Antibody variants against a bacterial DNA repair methyltransferase

The target is a bacterial methylated-DNA--[protein]-cysteine S-methyltransferase, which repairs DNA by transferring a methyl group from a damaged base to one of its own cysteines.

Target sequence: MYLLAMKLDTFWAAGEAEREKVARISLFYRKSNLYAYLKIRRDGIAKSSALLECLKKDLLSYVQGEKISFVNYPLKMDNYSSFFIRIWTLTQEIPYGEFRSYKWLSERAGTKGYRAVGAALARNPFPILVPCHRVIKKNGNLGGYSAGLKLKKKLLKIEGILPAD

Starting antibody Fv: VH: QVQLQQSGPRLVRPSQTLSLTCAISGDSVTYAFAAWSWIRQSPSRGLEWLGRTSFLDKWNNYYAVSVKSRITVNPDTSRNQFTLQLNSVTPEDTALYYCARENEELSGTGYFDYWGQGTLVTVSS VL: QSALTQPASVSGSPGQSITISCTGTSSDMGSDNYVSWYQQHPDKAPKVLLYDVSKRASGVSSRFSGSKSGNTASLTISGLQAEDQADYHCSSTRRGSPTVFGGGTKLTVL

The two are predicted to dock like this:
């Protein structure tokens, strides 16, 4: 198990890797929340891996507004339902700076279960890499986000979907 | 079936404000996968995009540099319409004005799939 | 001056194919730009034919096709018909930038 904490402009993240795959990304609006997370995760934590250092470089570029594709990062997908994996894989098809509706995603997944799609997005263990922040309600409301609406807005502003302040 | 119906005066005096309205049926002005644009056409300049409004979390307006200091595009959710206001007009603003829906179902691909009927506005003393 | 350059006019006979070009700078017509084409008959609003370079709008005949190479987009009309006589406009857009139009091309069917 490898862990790397990072500051991403105005928010914080922790990347975790296992056996050459990204195992989890966690986002934090406040630095104190990152430190609370790290305090819990201290046991068995080794130094960062080459994979996480590459990811950190790409995430730093991303928050500066660069178009970065994360589709080639290997994600640890074992122990998740085939439905969740399908939703996350389809979500990765949404390009940088674009957005799609929950209906669009459910139709591509072959389901009418909008609640089930929403649940899968809320349980996304790889924010940014699986860009669930790019999924929006048709009525112009942003919907929910696993790391909170404030972070969803920050990601949308980085990508130019919402205007910068 | 989206339809755009334009209204507004056809004659405007120089230095006054040009004001046009576009009423939307078959869609909502807050539909996140559309933007609502004004485009004008003249023999000398052809088609010219002026600006748009769109709703995602809040209203987002975007205007052409050539008119940015004089233009406002205002949505009205209660009437399901949007307006063009162009201040301090001159005879150079004489044109055929269109409202149009900019399709963003695949966001970023922006094309105008529905157009109003057009309003010829003359700016003259 | 229009941001995109189109020929002022083209002509063709029924059954022939014609091509209308649309050229701009890298900022107006580069690899990140989405190109659309509009048909406009006299006294009518424009009607979209193609978007995203080559995708046909709903109900548009397969006689209309589009391509883009470098900073030049092309509209091709095959099997030319009398009702194809109209003005044709290209547009280009990129996320975060204004839409720009070509100067228009008058197609005459002989």
């Amino acid at each position: 198990m490898y862990l790397l904490a990072m500051k991403l402009d105005t928010f914080w993240a922790a990347g975790e890797a296992e056996r050459e795959k990204v195992a989890r990304i966690s986002l934090f609006y406040r630095k104190s929340n990152l430190y609370a997370y790290l305090k819990i995760r201290r046991d068995g934590i080794a130094k960062s891996s080459a994979l996480l250092e590459c990811l950190k470089k790409d995430l730093l570029s991303y928050v500066q507004g660069e178009k970065i594709s994360f589709v080639n990062y290997p994600l640890k997908m074992d122990n998740y339902s085939s439905f969740f994996i399908r939703i996350w894989t389809l979500t990765q098809e949404i390009p940088y700076g674009e957005f799609r509706s929950y209906k669009w995603l459910s139709e591509r997944a072959g389901t009418k279960g909008y609640r089930a799609v929403g649940a899968a997005l809320a349980r996304n263990p790889f924010p940014i890499l699986v860009p669930c922040h790019r999924v929006i309600k048709k009525n112009g409301n942003l919907g929910g986000y696993s790391a909170g609406l404030k972070l969803k807005k920050k990601l949308l502003k980085i990508e130019g979907i919402l205007p910068a302040d | 079936q989206v339809q755009l119906q334009q209204s507004g005066p056809r004659l405007v005096r120089p230095s006054q404000t040009l004001s046009l309205t576009c009423a939307i049926s078959g869609d909502s002005v807050t539909y996140a996968f559309a933007a609502w644009s004004w485009i004008r056409q003249s023999p000398s300049r052809g088609l010219e995009w002026l600006g748009r409004t769109s709703f995602l979390d809040k209203w987002n307006n975007y205007y052409a540099v050539s008119v940015k200091s004089r233009i406002t595009v205002n949505p009205d959710t209660s009437r399901n319409q949007f307006t063009l206001q162009l201040n301090s007009v001159t005879p150079e603003d004489t044109a055929l004005y269109y409202c149009a829906r900019e399709n963003e179902e695949l966001s970023g691909t922006g094309y105008f799939d529905y157009w109003g009927q057009g309003t010829l506005v003359t700016v003259s003393s | 001056q229009s941001a995109l350059t189109q020929p002022a006019s083209v002509s063709g006979s029924p059954g022939q194919s014609i091509t209308i070009s649309c050229t701009g700078t890298s900022s107006d017509m580069g690899s990140d730009n989405y190109v659309s084409w509009y048909q406009q008959h006299p006294d009518k609003a424009p009607k979209v034919l193609l978007y995203d370079v080559s995708k046909r709008a709903s109900g548009v005949s397969s006689r209309f096709s589009g391509s883009k190479s470098g900073n030049t987009a092309s509209l091709t009309i095959s099997g030319l018909q009398a009702e194809d006589q109209a003005d044709y406009h290209c547009s280009s857009t990129r996320r975060g930038s204004p839409t720009v139009f070509g100067g228009g091309t008058k197609l005459t069917v002989l």

The site consists mostly of target loops, comprising K67, E98 to S101, I136 to L142 and G160 to P163, along with K153 on a helix. Numbering is sequential along each chain and follows no antibody scheme. All structures and outcomes here are computational predictions, untested in the laboratory.

Trial 1. Problem: What does heavy-chain K58->A do in CDR-H2? Solution: Predicted binding is about the same. The lysine rests against target P163, whereas alanine makes no lasting contact, which suggests that this interaction contributes little. The starting design remains the best design so far.

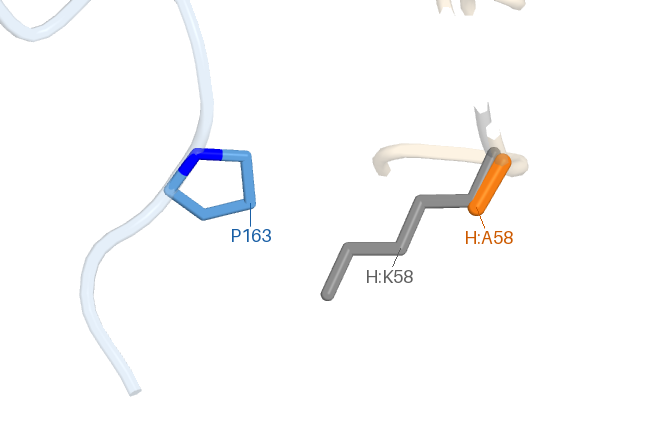
Heavy-chain K58->A is shown near target P163, with the old side chain in gray, the new one in orange and the target in blue. Each close-up shows one of several predicted models, with close polar atoms joined by dashes; the description keeps to bonds found in a majority of the models.

Trial 2. Problem: How does heavy-chain K58->F / light-chain D32->Y fare? Solution: It is predicted to bind more weakly and is dropped. Beforehand, heavy-chain K58 touches target P163, and light-chain D32 in CDR-L1 forms a salt bridge with target K67. The variant cannot be placed reliably, so its contacts are unknown. Losing the charge pair is a plausible cost, but neither substitution is tested alone.

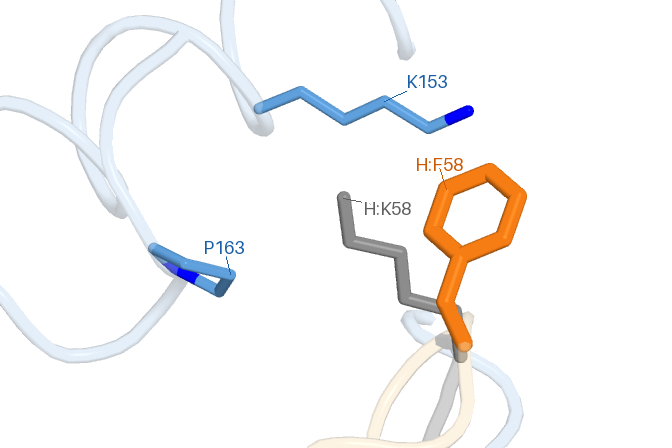
Heavy-chain K58->F is shown with target K153 and P163.

Trial 3. Problem: What follows from heavy-chain T30->N / S107->E? Solution: The pair is predicted to bind far more weakly and is discarded. Heavy-chain T30 in CDR-H1 only grazes target K138 to G140, while S107 in CDR-H3 lies against target E98 and F99 and hydrogen-bonds to the F99 backbone. No dependable pose emerges afterward. A glutamate beside target E98 might be repelled, although the two effects cannot be separated.

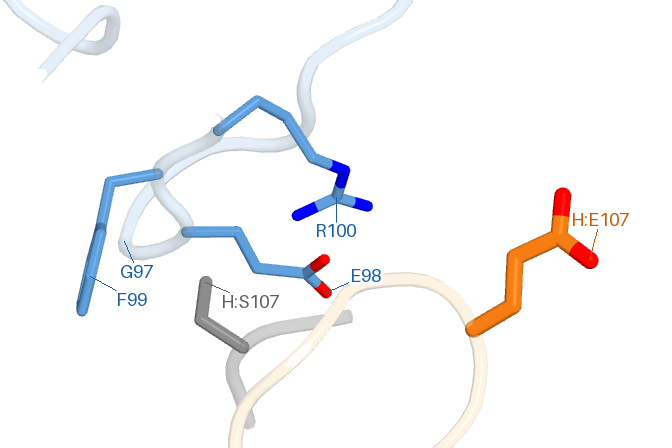
Heavy-chain S107->E, overlaid on the earlier design's pose, is shown with target G97, E98, F99 and R100.

Trial 4. Problem: What is the effect of heavy-chain L106->N / light-chain Y34->S / light-chain R94->K? Solution: This variant is predicted to bind more tightly and becomes the best design so far. In CDR-H3, leucine leans on target R100, which asparagine only brushes. In CDR-L1, serine gives up the tyrosine's hydrogen bond to target E98, and CDR-L3 position 94 has no persistent contact with either side chain. The contacts do not explain the gain. All three substitutions carry forward.

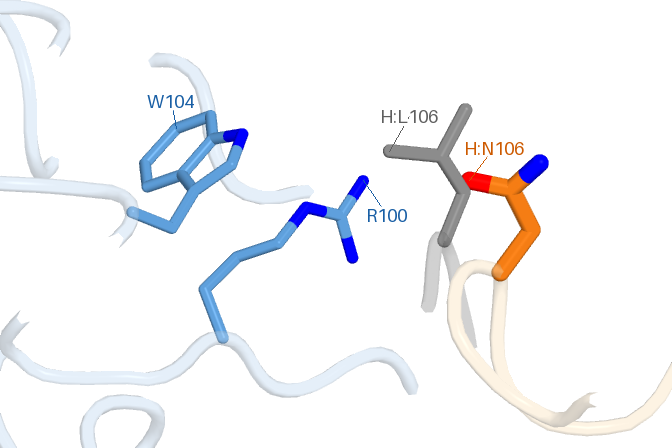
Heavy-chain L106->N is shown with target R100 and W104.

Trial 5. Problem: How does heavy-chain F33->Y / light-chain R95->S compare? Solution: It is predicted to bind much more weakly and is not kept. Heavy-chain F33 in CDR-H1 nestles among target F99, R100, S101, I136 and K138, and light-chain R95 in CDR-L3 hydrogen-bonds to the target G97 backbone. The variant's placement is uncertain. Adding a hydroxyl in close quarters, removing the arginine, or both could be responsible.

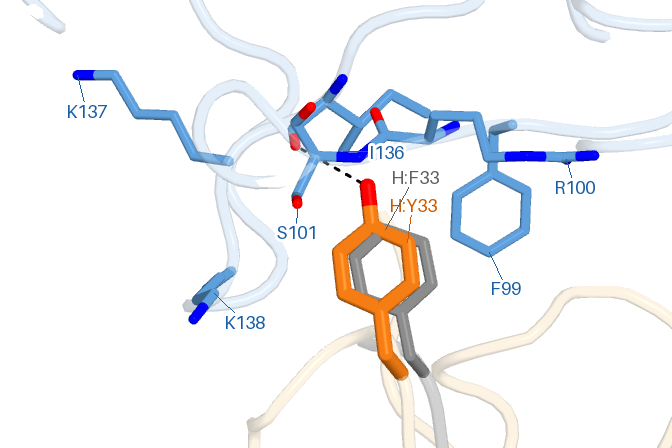
Heavy-chain F33->Y is shown with target F99 to S101 and I136 to K138.

Trial 6. Problem: What happens with heavy-chain F33->D / F55->Y / K58->Y? Solution: The variant is predicted to bind far more weakly and is set aside. Beforehand, heavy-chain F33 spans two target loops, F55 in CDR-H2 covers target G140, and K58 skims target P163. The new contacts cannot be modelled with confidence. Burying a charge in place of a nonpolar ring is probably costly, though the tyrosines may also matter.

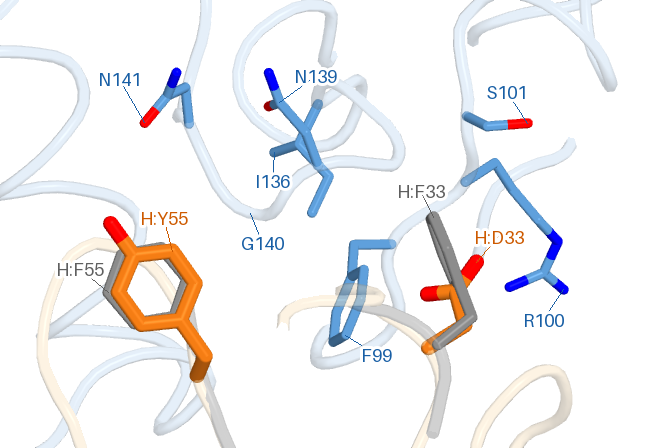
Heavy-chain F33->D / F55->Y, overlaid on the earlier design's pose, is shown with target F99 to S101, I136, N139, G140 and N141.

Trial 7. Problem: What does heavy-chain S107->I do? Solution: With isoleucine, the antibody is predicted to bind more weakly, so serine stays. The new side chain still meets target F99, but the hydrogen bond to that residue's backbone and the contact with target E98 disappear. A small polar residue seems to suit this spot better than a branched hydrocarbon.

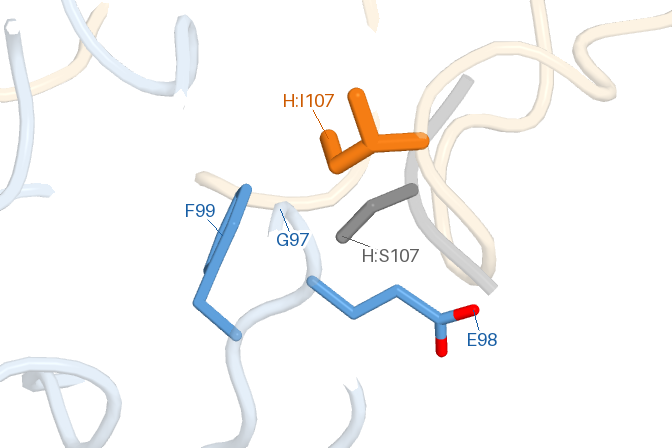
Heavy-chain S107->I is shown with target G97, E98 and F99.

Trial 8. Problem: How does heavy-chain E104->Q / N106->K fare in CDR-H3? Solution: It is predicted to bind more tightly, and both substitutions enter the best design so far. Glutamine lightly touches target F99, where glutamate has no stable contact, and lysine settles against target E98, where asparagine only brushes R100. Nearby, heavy-chain E105 gains a backbone hydrogen bond with target F99 and a salt bridge with R100. Heavy-chain S107 trades its contacts with target E98 and F99 for a backbone hydrogen bond with G97. A more positive loop may suit the acidic E98, but neither substitution can be credited alone.

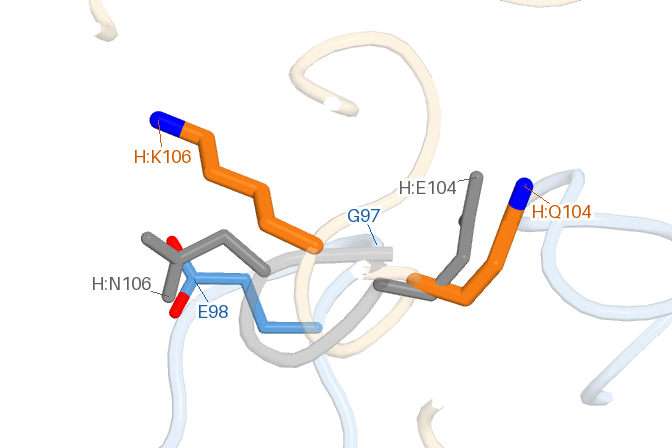
Heavy-chain E104->Q / N106->K is shown with target G97 and E98, with the old binder overlaid on the new pose.

Trial 9. Problem: What follows from heavy-chain Y31->R / heavy-chain F33->T / light-chain R95->K? Solution: The combination is predicted to bind far more weakly and is dropped. In CDR-H1, a tyrosine lying against target K138 becomes an arginine that brings like charges together. Threonine keeps only target F99 from the phenylalanine's broad set of neighbors. Light-chain K95 preserves the arginine's current interactions, a hydrogen bond to the target E159 backbone and contact with G160, so the heavy-chain changes are the likelier causes.

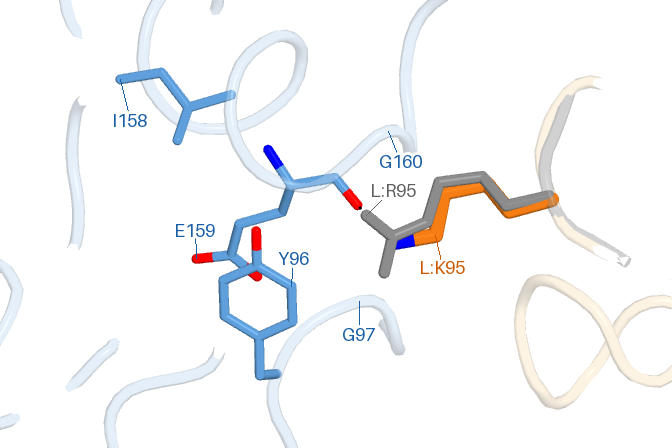
Light-chain R95->K is shown with target Y96, G97 and I158 to G160.

Trial 10. Problem: What is the effect of heavy-chain F55->L / S107->Q? Solution: The pair is predicted to bind more weakly, and neither is kept. Leucine only skims target N139 and G140, whereas the ring sits against G140. Glutamine touches target G97 but lacks the serine's hydrogen bonds to the G97 and G160 backbones. Heavy-chain L56 shifts from target G140 to I161, and heavy-chain E105 exchanges its F99 bond and R100 salt bridge for a backbone hydrogen bond to R100. Either substitution could contribute.

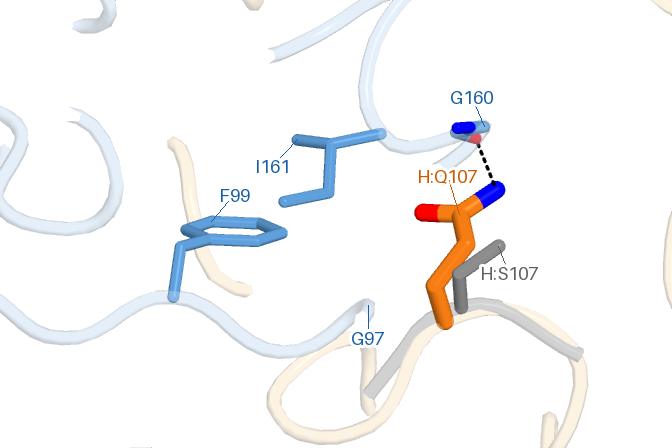
Heavy-chain S107->Q is shown with target G97, F99, G160 and I161.

Trial 11. Problem: What does heavy-chain D57->Y do in CDR-H2? Solution: The tyrosine variant is predicted to bind more weakly, so aspartate remains. Both residues make a backbone hydrogen bond with target G140 and touch L142 and K153, but the salt bridge to K153 becomes an ordinary hydrogen bond. This suggests that the negative charge matters. Elsewhere, heavy-chain E105 loses its bonds to target F99 and R100, and heavy-chain K106 leaves target E98.

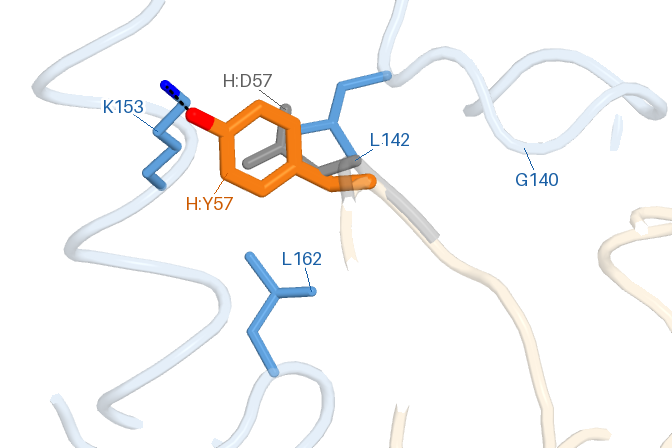
Heavy-chain D57->Y is shown with target G140, L142, K153 and L162.

Trial 12. Problem: How does heavy-chain F55->L fare alone? Solution: It is predicted to bind more weakly and is discarded. Close contact with target G140 again fades to a light touch on N139 and G140. Heavy-chain L56 moves from target G140 to I161, and heavy-chain E105 loses its bonds to target F99 and R100. Glycine leaves the backbone exposed, and a flat ring probably covers that surface better than branched leucine.

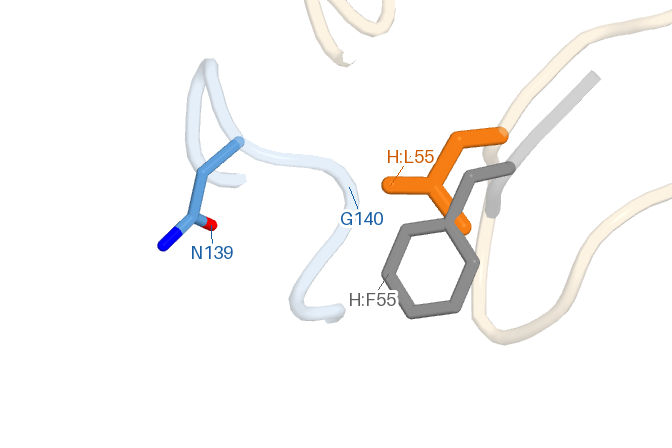
Heavy-chain F55->L is shown with target N139 and G140.

Trial 13. Problem: What happens with light-chain G96->L in CDR-L3? Solution: The variant is predicted to bind more tightly and becomes the best design so far. Glycine has no lasting contact, whereas leucine reaches target P163. Light-chain R95 gains contact with target F99 and a hydrogen bond to the I161 backbone, and light-chain D32 recovers its starting salt bridge with target K67. The added nonpolar packing and these gains apparently outweigh losing the heavy-chain E105 and K106 interactions with target E98 to R100.

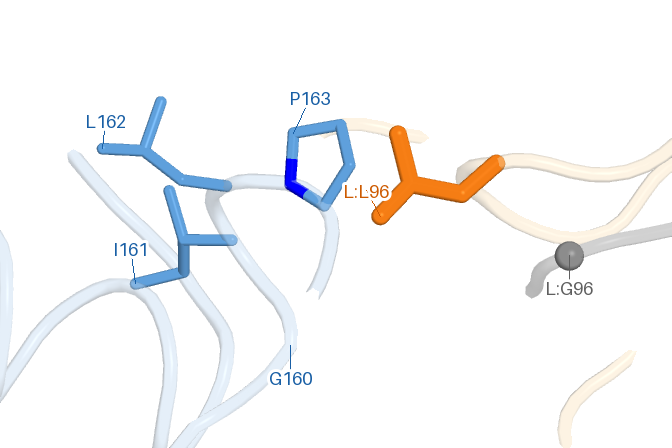
Light-chain G96->L is shown with target G160 to P163, with the old binder overlaid on the new pose.

Trial 14. Problem: How does heavy-chain F33->Y / D57->E compare? Solution: It is predicted to bind far more weakly and is not kept. Tyrosine retains most of the ring's packing, except against target I136, and adds hydrogen bonds to the R100, S101 and I136 backbones. Glutamate preserves the aspartate's contacts, including the salt bridge with target K153, and light-chain L96 also reaches target G160. These contacts leave the large drop unexplained.

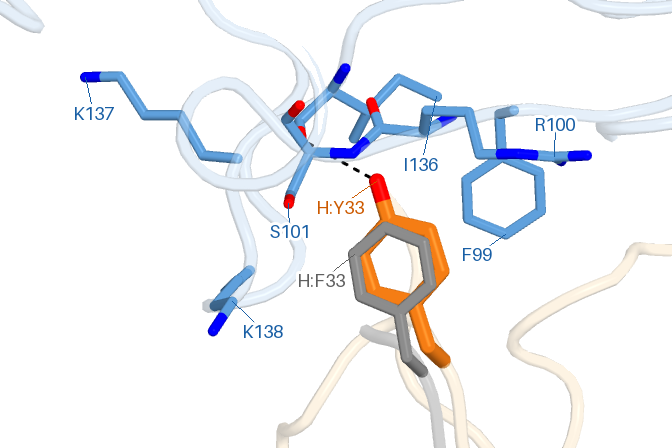
Heavy-chain F33->Y is shown with target F99 to S101 and I136 to K138.

Trial 15. Problem: What follows from heavy-chain L56->M / D57->Y? Solution: This CDR-H2 pair is predicted to bind more weakly and is dropped. Methionine keeps the leucine's contacts with target F99, I136, L142 and L162 but swaps G140 for I161. Tyrosine again replaces the salt bridge to target K153 with a hydrogen bond. Heavy-chain A32 and F33 also lose packing against target K138 and I136, respectively. Since D57->Y is unfavorable alone in trial 11, methionine's own effect is unresolved.

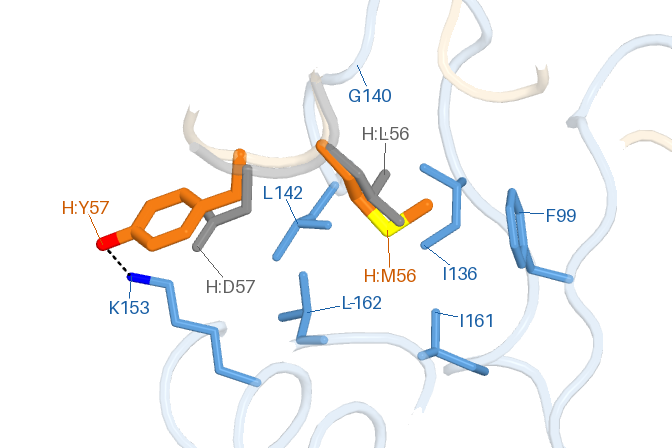
Heavy-chain L56->M / D57->Y is shown with target F99, I136, G140, L142, K153, I161 and L162.

The best design overall comes from trial 13. Relative to the start, it carries heavy-chain E104->Q / L106->K and light-chain Y34->S / R94->K / G96->L. It is predicted to bind far more tightly than the start, and its interface is modelled with confidence.

Final design: VH: QVQLQQSGPRLVRPSQTLSLTCAISGDSVTYAFAAWSWIRQSPSRGLEWLGRTSFLDKWNNYYAVSVKSRITVNPDTSRNQFTLQLNSVTPEDTALYYCARENQEKSGTGYFDYWGQGTLVTVSS VL: QSALTQPASVSGSPGQSITISCTGTSSDMGSDNSVSWYQQHPDKAPKVLLYDVSKRASGVSSRFSGSKSGNTASLTISGLQAEDQADYHCSSTKRLSPTVFGGGTKLTVL

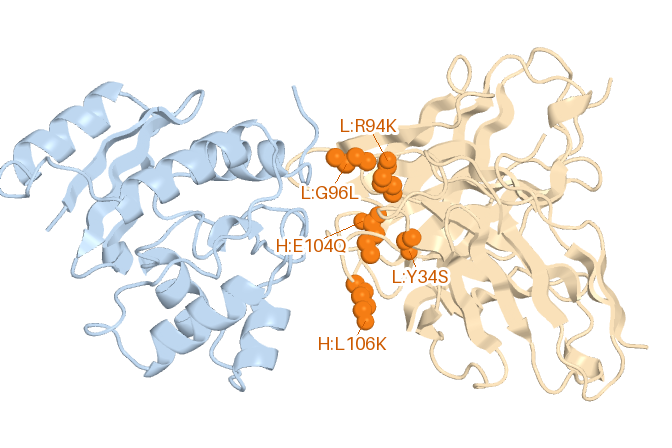
The whole final complex is shown with the target in pale blue, the binder in pale orange and the side chains that differ from the start as orange spheres.

The predictions favor an interface carried by CDR-H1 and CDR-H2. In the heavy chain, this means phenylalanine at 33 between the target's F99 and I136 loops, a flat ring at 55 over target G140, and aspartate at 57 beside target K153. Nonpolar heavy-chain L56 sits among target F99, I136, L142 and L162, while heavy-chain Y31 and the A32 backbone hold target K138. In the light chain, the predictions favor leucine at 96 against target P163, accompanied by R95 at the target I161 backbone and acidic D32 at target K67. Heavy-chain Q104 and K106 are favored as a pair, although CDR-H3 makes no firm contact in the final model.

The predictions argue against leucine at heavy-chain 55, tyrosine at 57, and side chains larger than serine at 107. They also disfavor a positive charge beside target K138 and every replacement tried for heavy-chain F33, even tyrosine with its extra hydrogen bonds, though both cautions rest on combined substitutions.